Designing a minibinder against a bacterial methyltransferase domain

The target was a methyltransferase type 11 domain-containing protein from Candidatus Peregrinibacteria, and the sequence used may cover only one of its domains.

Target sequence: MLDMVNAVAARNGSILEIGNVLSHYANVCHDVLDKYEKGTNVIHEDVVTYAPQKTYDLICSISTIEHVGWDEDPKDSLKIVRALQNLKQLLSPGGMLIVSVPIQYNPHMDELIASNAFLPEQHFFKRVSLSNIWKPVQKKEALSSMYNEPYPFGNAITIGVFEKDG

The starting binder was a helical protein of 71 residues: MSSFTQELIKLGMIRQVLSGHFGDDPEARRRMVRIALRLLDTDDDEEAARFLEELREEMRRYEERRRRREQ

In silico complex, binder last:
């Protein structure tokens, strides 16, 4: 992820991160959208309604979208779909949206993945050790995994990719 | 598996720790992130198991403090 972000930044490309994640690893200069994160350098807007006067060459979201409409009261099962639609509209021509989510955290997210309604390109990985060792798997094997079992947090993830026509 | 995918997966684990129910206790959040980083950087399963137990203990302590505040 950081290498892709750095490559886009090196060509003066615009980058939006959904959720404040990369700043915990490196100094970042790109736009960060996080509805709840404390701090002065984060855009405090809802991902569904965020409407800037710019577009982005890269939009990335790391284990964040699965919380949309789920960590709320009342829950909103359609909010993820609206969020993804908004993010696609914010892409520049030839821009890329990359989203990773843990499987079996949000059942509405799982339904989108299972029905191929998440993003047109989906990749699946399963955790095979307590350390950070993962293997690529097929959708059915990923969706049969459990959250928090046998390892804490996600035991399978999906990475979704959307490339906007240029 | 590419280094991009491996890094994305590691970052996802840390985000899941950060997105837990620790938003009202930034010190507990920082401690849990530190433990999670050690868990993911070790290649020794016995050491990883110790860090996992430390992480679970931090989560239990946070939940106990939260429960007391809600009474």
């Amino acid at each position: 992820m950081l290498d892709m972000v750095n490559a886009v930044a090196a060509r003066n490309g615009s980058i939006l991160e959904i959720g404040n994640v990369l700043s915990h690893y490196a100094n970042v200069c790109h736009d960060v959208l996080d509805k709840y994160e404390k701090g002065t350098n984060v855009i405090h807007e809802d991902v569904v309604t965020y409407a800037p006067q710019k577009t982005y060459d890269l939009i990335c979201s790391i284990s964040t979208i699965e919380h949309v409409g789920w960590d709320e009261d009342p829950k909103d099962s359609l909010k993820i779909v609206r969020a993804l639609q908004n993010l696609k509209q914010l892409l520049s021509p030839g821009g890329m949206l990359i989203v990773s989510v843990p499987i079996q955290y949000n059942p509405h997210m799982d339904e989108l993945i299972a029905s191929n309604a998440f993003l047109p390109e989906q990749h699946f990985f399963k955790r095979v050790s307590l350390s950070n060792i993962w293997k690529p798997v097929q959708k059915k094997e990923a969706l049969s995994s459990m959250y928090n079992e046998p390892y804490p947090f996600g035991n399978a993830i999906t990475i979704g990719v959307f490339e906007k026509d240029g | 598996m590419s280094s991009f995918t491996q890094e994305l997966i590691k970052l996802g684990m840390i985000r899941q720790v950060l997105s837990g129910h620790f938003g009202d206790d930034p010190e507990a959040r920082r401690r849990m992130v530190r433990i999670a980083l050690r868990l993911l950087d070790t290649d020794d399963d016995e050491e990883a198991a110790r860090f996992l137990e430390e992480l679970r203990e931090e989560m239990r302590r946070y939940e106990e403090r939260r429960r007391r505040r809600e009474q």

The site on the target combined hydrophobic strand residues, including Ile62, Phe125, Trp134 and Ile157, with helical stretches near the N-terminus and around Tyr25, and loops bearing Asn132 and Phe153. The binder laid its first helix across this surface, with its other two helices touching the margins.

All structures here were modeled, and every verdict on binding is a prediction drawn from those models, with nothing measured. Each design was made from the best so far, called the reference, and compared with it.

Design 1. Phe4→Leu, Ala49→Ser and Leu55→Tyr were together predicted to be severely damaging. The binder's Phe4 had rested against target Met1, Met4 and Ile98, while its Ala49 and Leu55 only grazed target Leu130 and Phe153. The mutant could not be placed reliably on the target, so there were no new contacts to explain the loss. The starting binder remained the reference.

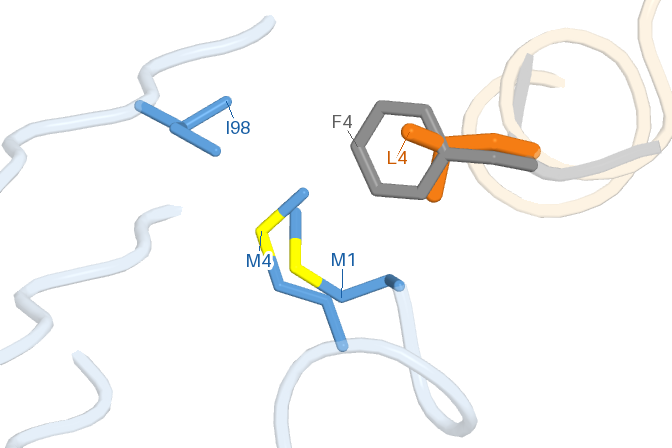
Phe4→Leu near target Met1, Met4 and Ile98, with the old side chain in gray, the new one in orange and target residues in blue. Dashes in these pictures mark polar contacts in a single prediction; some don't hold up in repeat predictions, and the text doesn't count them.

Design 2. Phe4→Ala, Lys10→Arg and Leu18→Phe were predicted to be tolerated, leaving binding about the same. Alanine gave up the ring's packing and merely brushed target Met1. Arg10, like the lysine, scarcely reached target Asn132, and Phe18 lost the leucine's contact with target His24. This suggested that the ring at binder position 4 was dispensable, and that its removal alone was unlikely to explain design 1. The mutations were not kept.

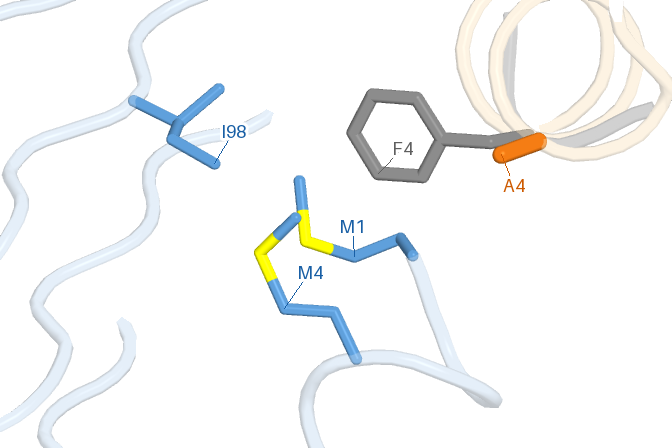
Phe4→Ala beside target Met1, Met4 and Ile98.

Design 3. With Met1→Tyr, Ile9→Tyr and Leu11→Ile, predicted affinity fell steeply. The binder's Met1 and Ile9 had both lain on target Phe125 and Trp134, and its Leu11 on target Leu22, Tyr25 and Ile62. No dependable complex emerged. Two bulky tyrosines may have crowded one aromatic surface, though the mutation at position 11 could also have contributed. The reference stood.

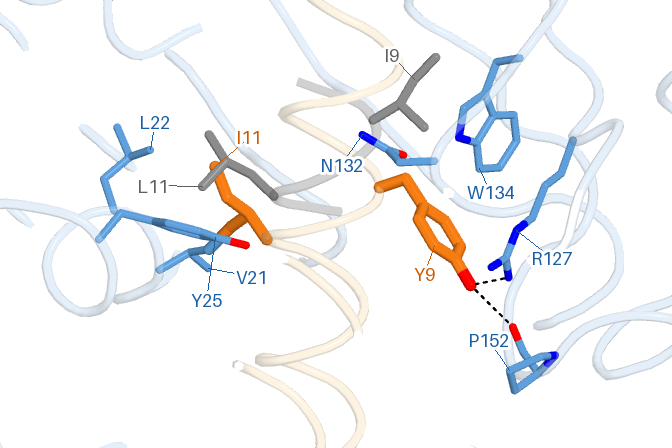
Leu11→Ile and Ile9→Tyr, with target residues including Leu22, Tyr25 and Trp134.

Design 4. Leu8→Tyr and Arg15→Tyr were predicted to weaken binding greatly. The binder's Leu8 had nestled among target Met1, Ile62, Ser100 and Ile159, and its Arg15 had hydrogen-bonded to target Thr64. Again the binding position was uncertain. A rigid phenol ring might have fitted poorly in the leucine's space or failed to replace arginine's long polar reach. Both mutations were dropped.

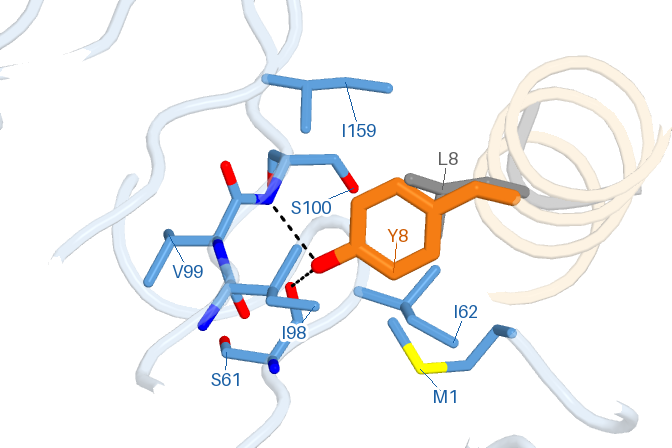
Leu8→Tyr among target Met1, Ile62, Ser100 and Ile159.

Design 5. Leu8→Ile, Ile9→Leu and Leu39→Met were predicted to boost binding substantially. Ile8 retained only target Met1 and Ile159 as packing partners, Leu9 kept target Phe125, Trp134 and Ile157, and Met39 stayed peripheral. Elsewhere, the binder's Gln6 and Lys10 gained backbone hydrogen bonds to target Asn132, while its Gly12 lost one to target Ser63. Moving a side-chain branch changes shape without changing greasiness, and these swaps may have let the helix settle differently. No single mutation could be credited, and all three entered the new reference.

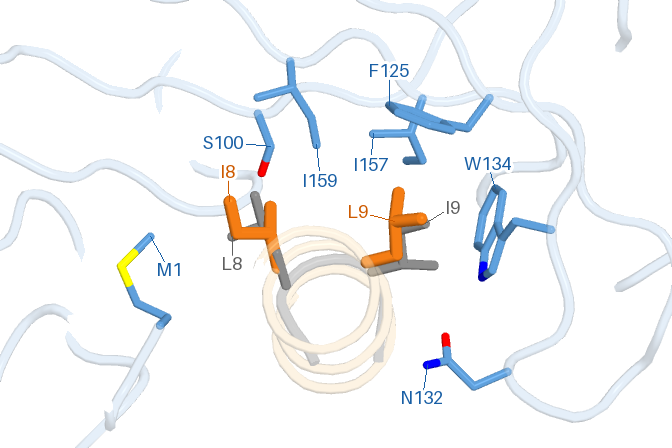
Leu8→Ile and Ile9→Leu, with target Met1, Phe125, Trp134, Ile157 and Ile159.

Design 6. Predicted affinity dropped sharply with Glu7→Ile, Gly12→Phe and Met13→Gln. The binder's Glu7 had hydrogen-bonded to the backbone of target Met1 and Leu2, which an isoleucine side chain cannot do. Its Gly12 had sat close to target Ile62 and Ser63, perhaps leaving no room for a ring, and its Met13 had leaned on target Arg127, Trp134 and Gly154. With no trustworthy placement for the mutant, these explanations remained conjecture. Design 5 stayed the reference.

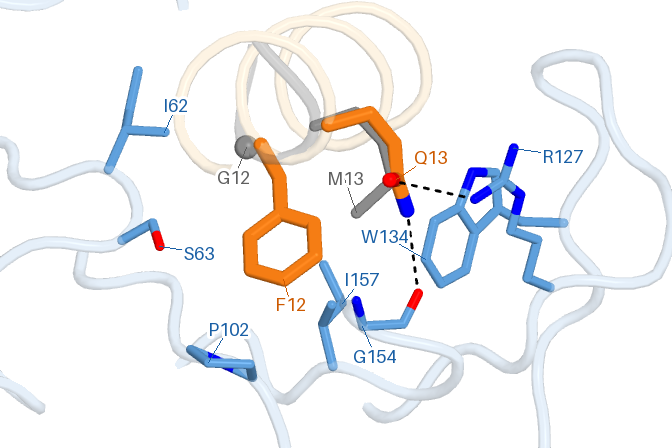
Met13→Gln and Gly12→Phe near target Ile62, Ser63, Arg127, Trp134 and Gly154.

Design 7. Met1→Leu and Gly12→Ser were predicted to be advantageous. Leu1 preserved the packing on target Phe125, Trp134 and Pro136, though not on Lys135, and the binder's Phe4 lost touch with target Ile98. Ser12 added a hydrogen bond to target Ser100, which glycine had no side chain to make. A small hydroxyl meeting another was a plausible source of the gain, although it was not tested alone. This became the reference.

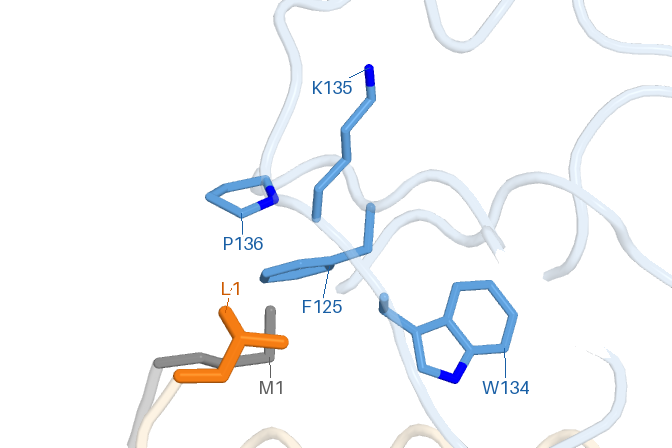
Met1→Leu against target Phe125, Trp134, Lys135 and Pro136.

Design 8. Glu7→Asp, Met39→Gln and Ala49→Val were predicted to diminish binding. The shorter Asp7 still hydrogen-bonded to the backbone of target Met1, but lost the bond to Leu2 and the packing on both. Gln39 and Val49 made new contacts with target Leu130, while the binder's Met13 left target Arg127. The additions at the edge apparently did not compensate, and glutamate's extra reach may have mattered. None was retained.

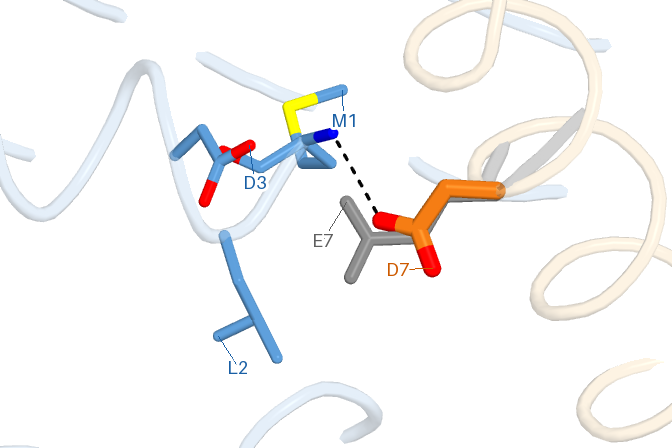
Glu7→Asp beside target Met1, Leu2 and Asp3.

Design 9. For Ser3→Arg, Lys10→Met and Arg15→Gln, predicted affinity fell. Arg3 formed a salt bridge with target Asp3, where serine had made no lasting contact. Met10 kept the backbone bond to target Asn132 and added packing on target Tyr25. Gln15, however, lost arginine's salt bridge to target Asp34, its hydrogen bond to Thr64 and its packing on Ile62. Those losses seemed the likeliest cause, and the reference was unchanged.

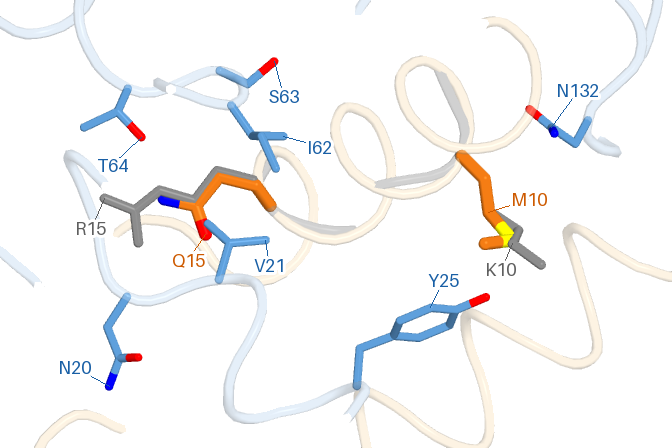
Arg15→Gln and Lys10→Met, with target Val21, Tyr25, Ile62, Thr64 and Asn132.

Design 10. Lys10→Met and Arg15→Gln, with the binder's Ser3 left in place, were predicted to weaken binding. Their contacts changed just as in design 9, so this pair sufficed for a decline without Arg3. The shorter, neutral Gln15 remained the main suspect, although removing the charge at binder position 10 could have shared the blame. Design 7 remained the reference.

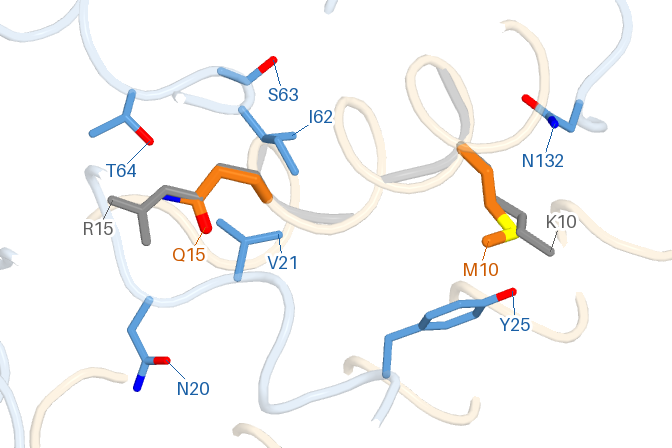
Arg15→Gln and Lys10→Met near target Tyr25, Ser63, Thr64 and Asn132.

Design 11. Phe4→Met, Phe22→Trp and Arg29→Phe were predicted to be damaging. The binder's new Met4 held on to target Met4 but let go of target Met1. Trp22, like its predecessor, made no persistent contact, and Phe29 packed on target His24, which arginine had only skimmed. Since alanine had been tolerated at position 4 in an earlier background, the contacts offered no clear explanation. The design was set aside.

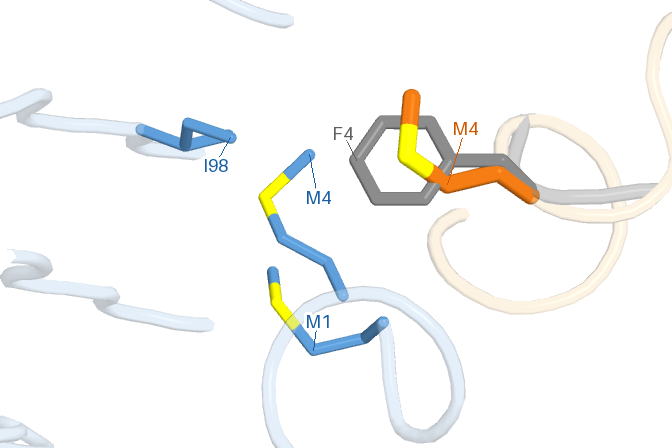
Phe4→Met beside target Met1, Met4 and Ile98.

Design 12. Leu9→Met, Lys10→Arg and Leu11→Phe were predicted to diminish binding markedly. Met9 extended its packing to target Ile159, and Phe11 to target Met1 and Leu2, but Arg10 lost the backbone bond to target Asn132. The binder's Ser12 switched its hydrogen bond from target Ser100 to Ser63, and its Gln16 lost one to target Ser63. The larger side chains may have nudged the helix away from its polar partners, so that more packing gave a poorer fit. The reference held.

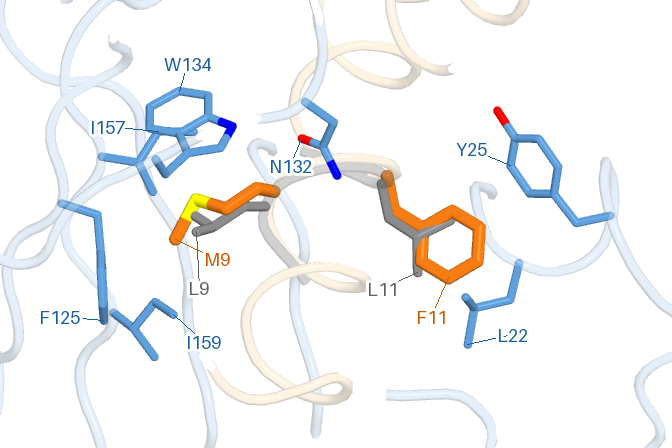
Leu11→Phe and Leu9→Met, with target Leu22, Tyr25, Phe125, Trp134 and Ile159.

Design 13. A large fall in predicted affinity followed Ser12→Thr, Leu40→Asn and Thr42→Ser. Thr12 kept the bond to target Ser100 and added packing there and on target Ile157. Asn40 retained its backbone pairing with target Asn132 but no longer packed on target Ser131, which position 42 still barely reached. The binder's Arg15 and Gln16 lost hydrogen bonds to target Thr64 and Ser63, respectively. Threonine's extra methyl may have acted as a wedge, or the polar Asn40 may have unsettled the second helix. Nothing was carried forward.

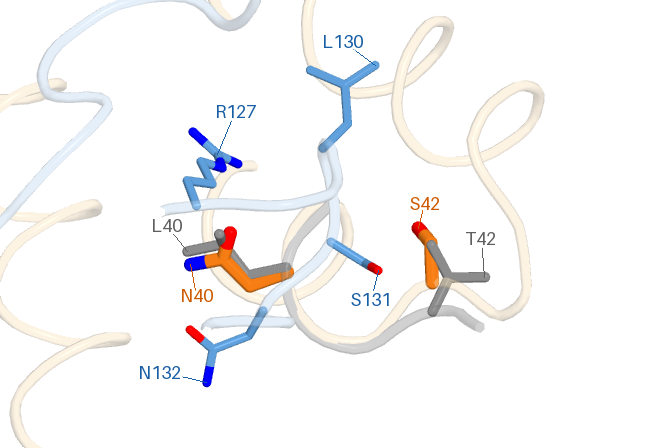
Leu40→Asn and Thr42→Ser along target Arg127, Leu130, Ser131 and Asn132.

Design 14. Ser12→Ile, Val17→Tyr and Gly23→Asn were predicted to be highly damaging. Ile12 replaced the hydrogen bond to target Ser100 with packing on Ser100 and Ile157. Tyr17 lay on target Phe153 as valine had, and Asn23 just brushed target Glu37. The binder's Ile12 was accompanied by other shifts: Met13 left target Phe153, and Arg15 traded its salt bridge with target Asp34 for a bond to the target Ser63 backbone. Every residue larger than serine at position 12 had now fared badly, suggesting limited space, though each had come with other mutations. Design 7 was retained.

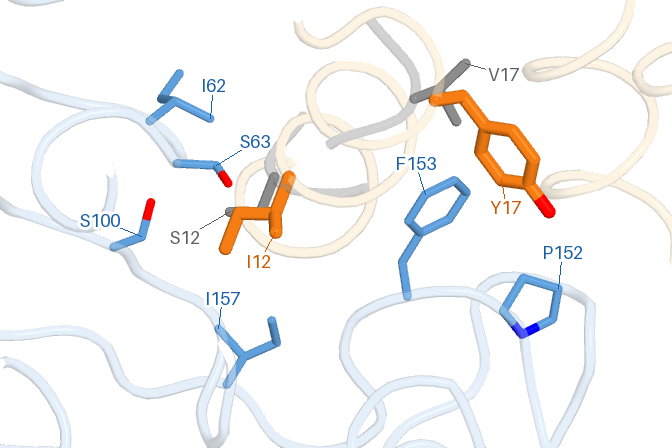
Ser12→Ile and Val17→Tyr near target Ser100, Phe153 and Ile157.

Design 15. Gln16→Asp and Met39→Phe were predicted to weaken binding drastically. The binder's Gln16 had hydrogen-bonded to target Ser63 and the Gly154 backbone while packing on Pro102 and Phe153, whereas its Met39 had been marginal. The mutant found no convincing placement. Aspartate is shorter, charged and without a side-chain hydrogen-bond donor, making it the more probable culprit. The reference did not change.

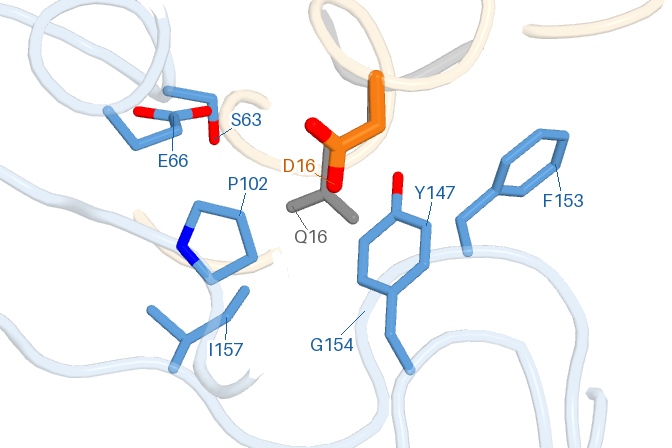
Gln16→Asp among target Ser63, Pro102, Phe153 and Gly154.

Design 16. Predicted affinity rose with Met13→Ile, Arg29→Glu and Asp43→Pro. Ile13 kept target Trp134 and Phe153 and exchanged Arg127 for Gly154. Glu29 hydrogen-bonded to and packed on target His24, which the binder's Val33 now also touched, while Pro43 stayed off the interface. A compact hydrophobe between the aromatics and a polar partner for the histidine may both have helped. The binder's Leu11 lost target Leu22, and its Arg15 lost target Asp34, so that salt bridge was apparently not essential. All three mutations joined the reference.

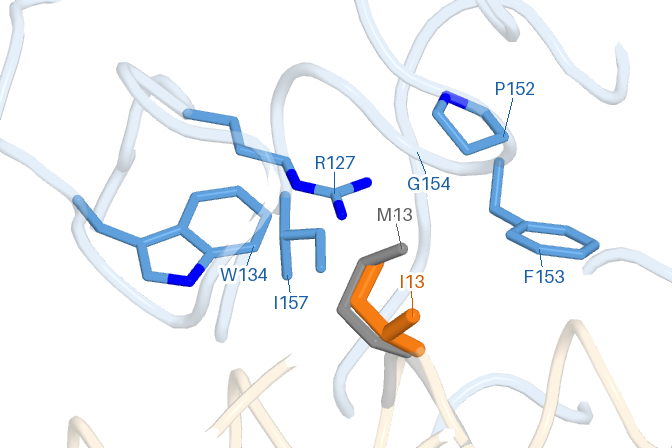
Met13→Ile near target Arg127, Trp134, Phe153 and Gly154.

Design 17. Ser3→Arg, Met32→Ile and Thr42→Ser were predicted to strengthen binding. Arg3 again formed its salt bridge with target Asp3, this time with the binder's Lys10 and Arg15 intact. Ile32 made no stable contact, and Ser42, like threonine, only grazed target Ser131. Elsewhere, the binder's Glu7 gained packing on target Tyr25, and its Asp45 engaged target Ser129 and the Leu130 backbone. The charge pair was the most direct explanation, but it had not rescued design 9, and indirect effects could have counted. These mutations were kept.

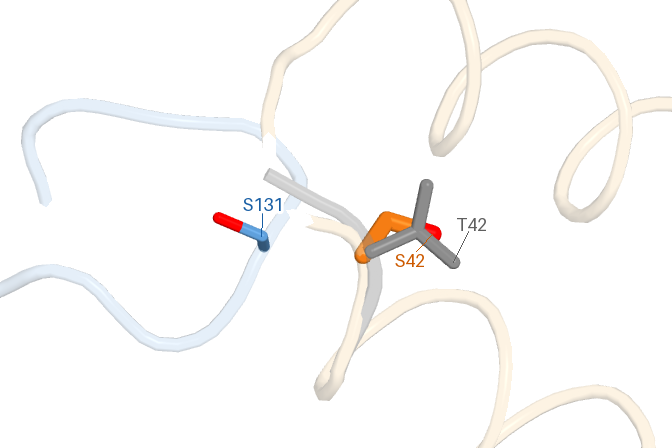
Thr42→Ser beside target Ser131.

Design 17 was the best overall, combining the mutations of designs 5, 7, 16 and 17. It was predicted to bind far more strongly than the starting binder, with a confidently modeled interface.

Final sequence: LSRFTQEILKLSIIRQVLSGHFGDDPEAERRIVRIALRMLDSPDDEEAARFLEELREEMRRYEERRRRREQ

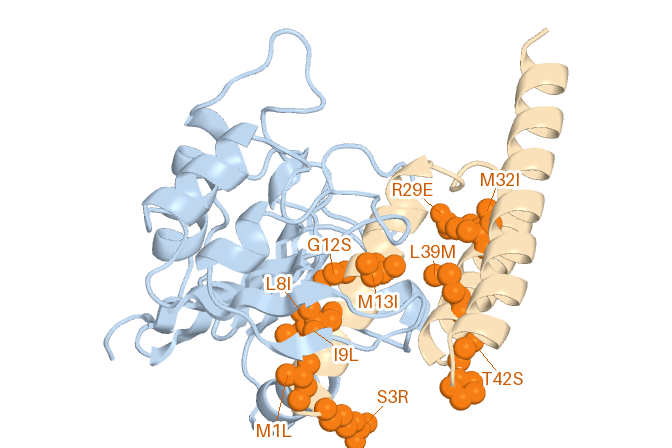
The whole final complex, with the target in pale blue, the binder in pale orange and side chains that differ from the start as orange spheres.

For this target, the predictions favored an interface carried by the binder's first helix and N-terminus, with moderately sized aliphatic side chains. Leu1, Leu9 and Ile13 lay around target Trp134 and the neighboring Phe125 or Phe153. Ile8 met target Met1 and Ile159, and Leu11 met target Tyr25 and Ile62.

Among these, the models preferred polar residues of suitable length: a small Ser12 for target Ser100, Glu7 for the target's N-terminal backbone, Lys10 near target Tyr25 and Asn132, Arg15 for target Thr64, and Gln16 for target Ser63 and Gly154. At the margins, they favored Arg3 opposite target Asp3, Glu29 beside target His24, and Leu40 against target Asn132.

The predictions argued against aromatic rings at binder positions 8, 9 and 11, anything larger than serine at 12, and shorter side chains at 7, 15 and 16. Because mutations came in groups, these preferences remained inferences, but added packing repeatedly failed to raise predicted affinity when the first helix also lost its usual polar partners.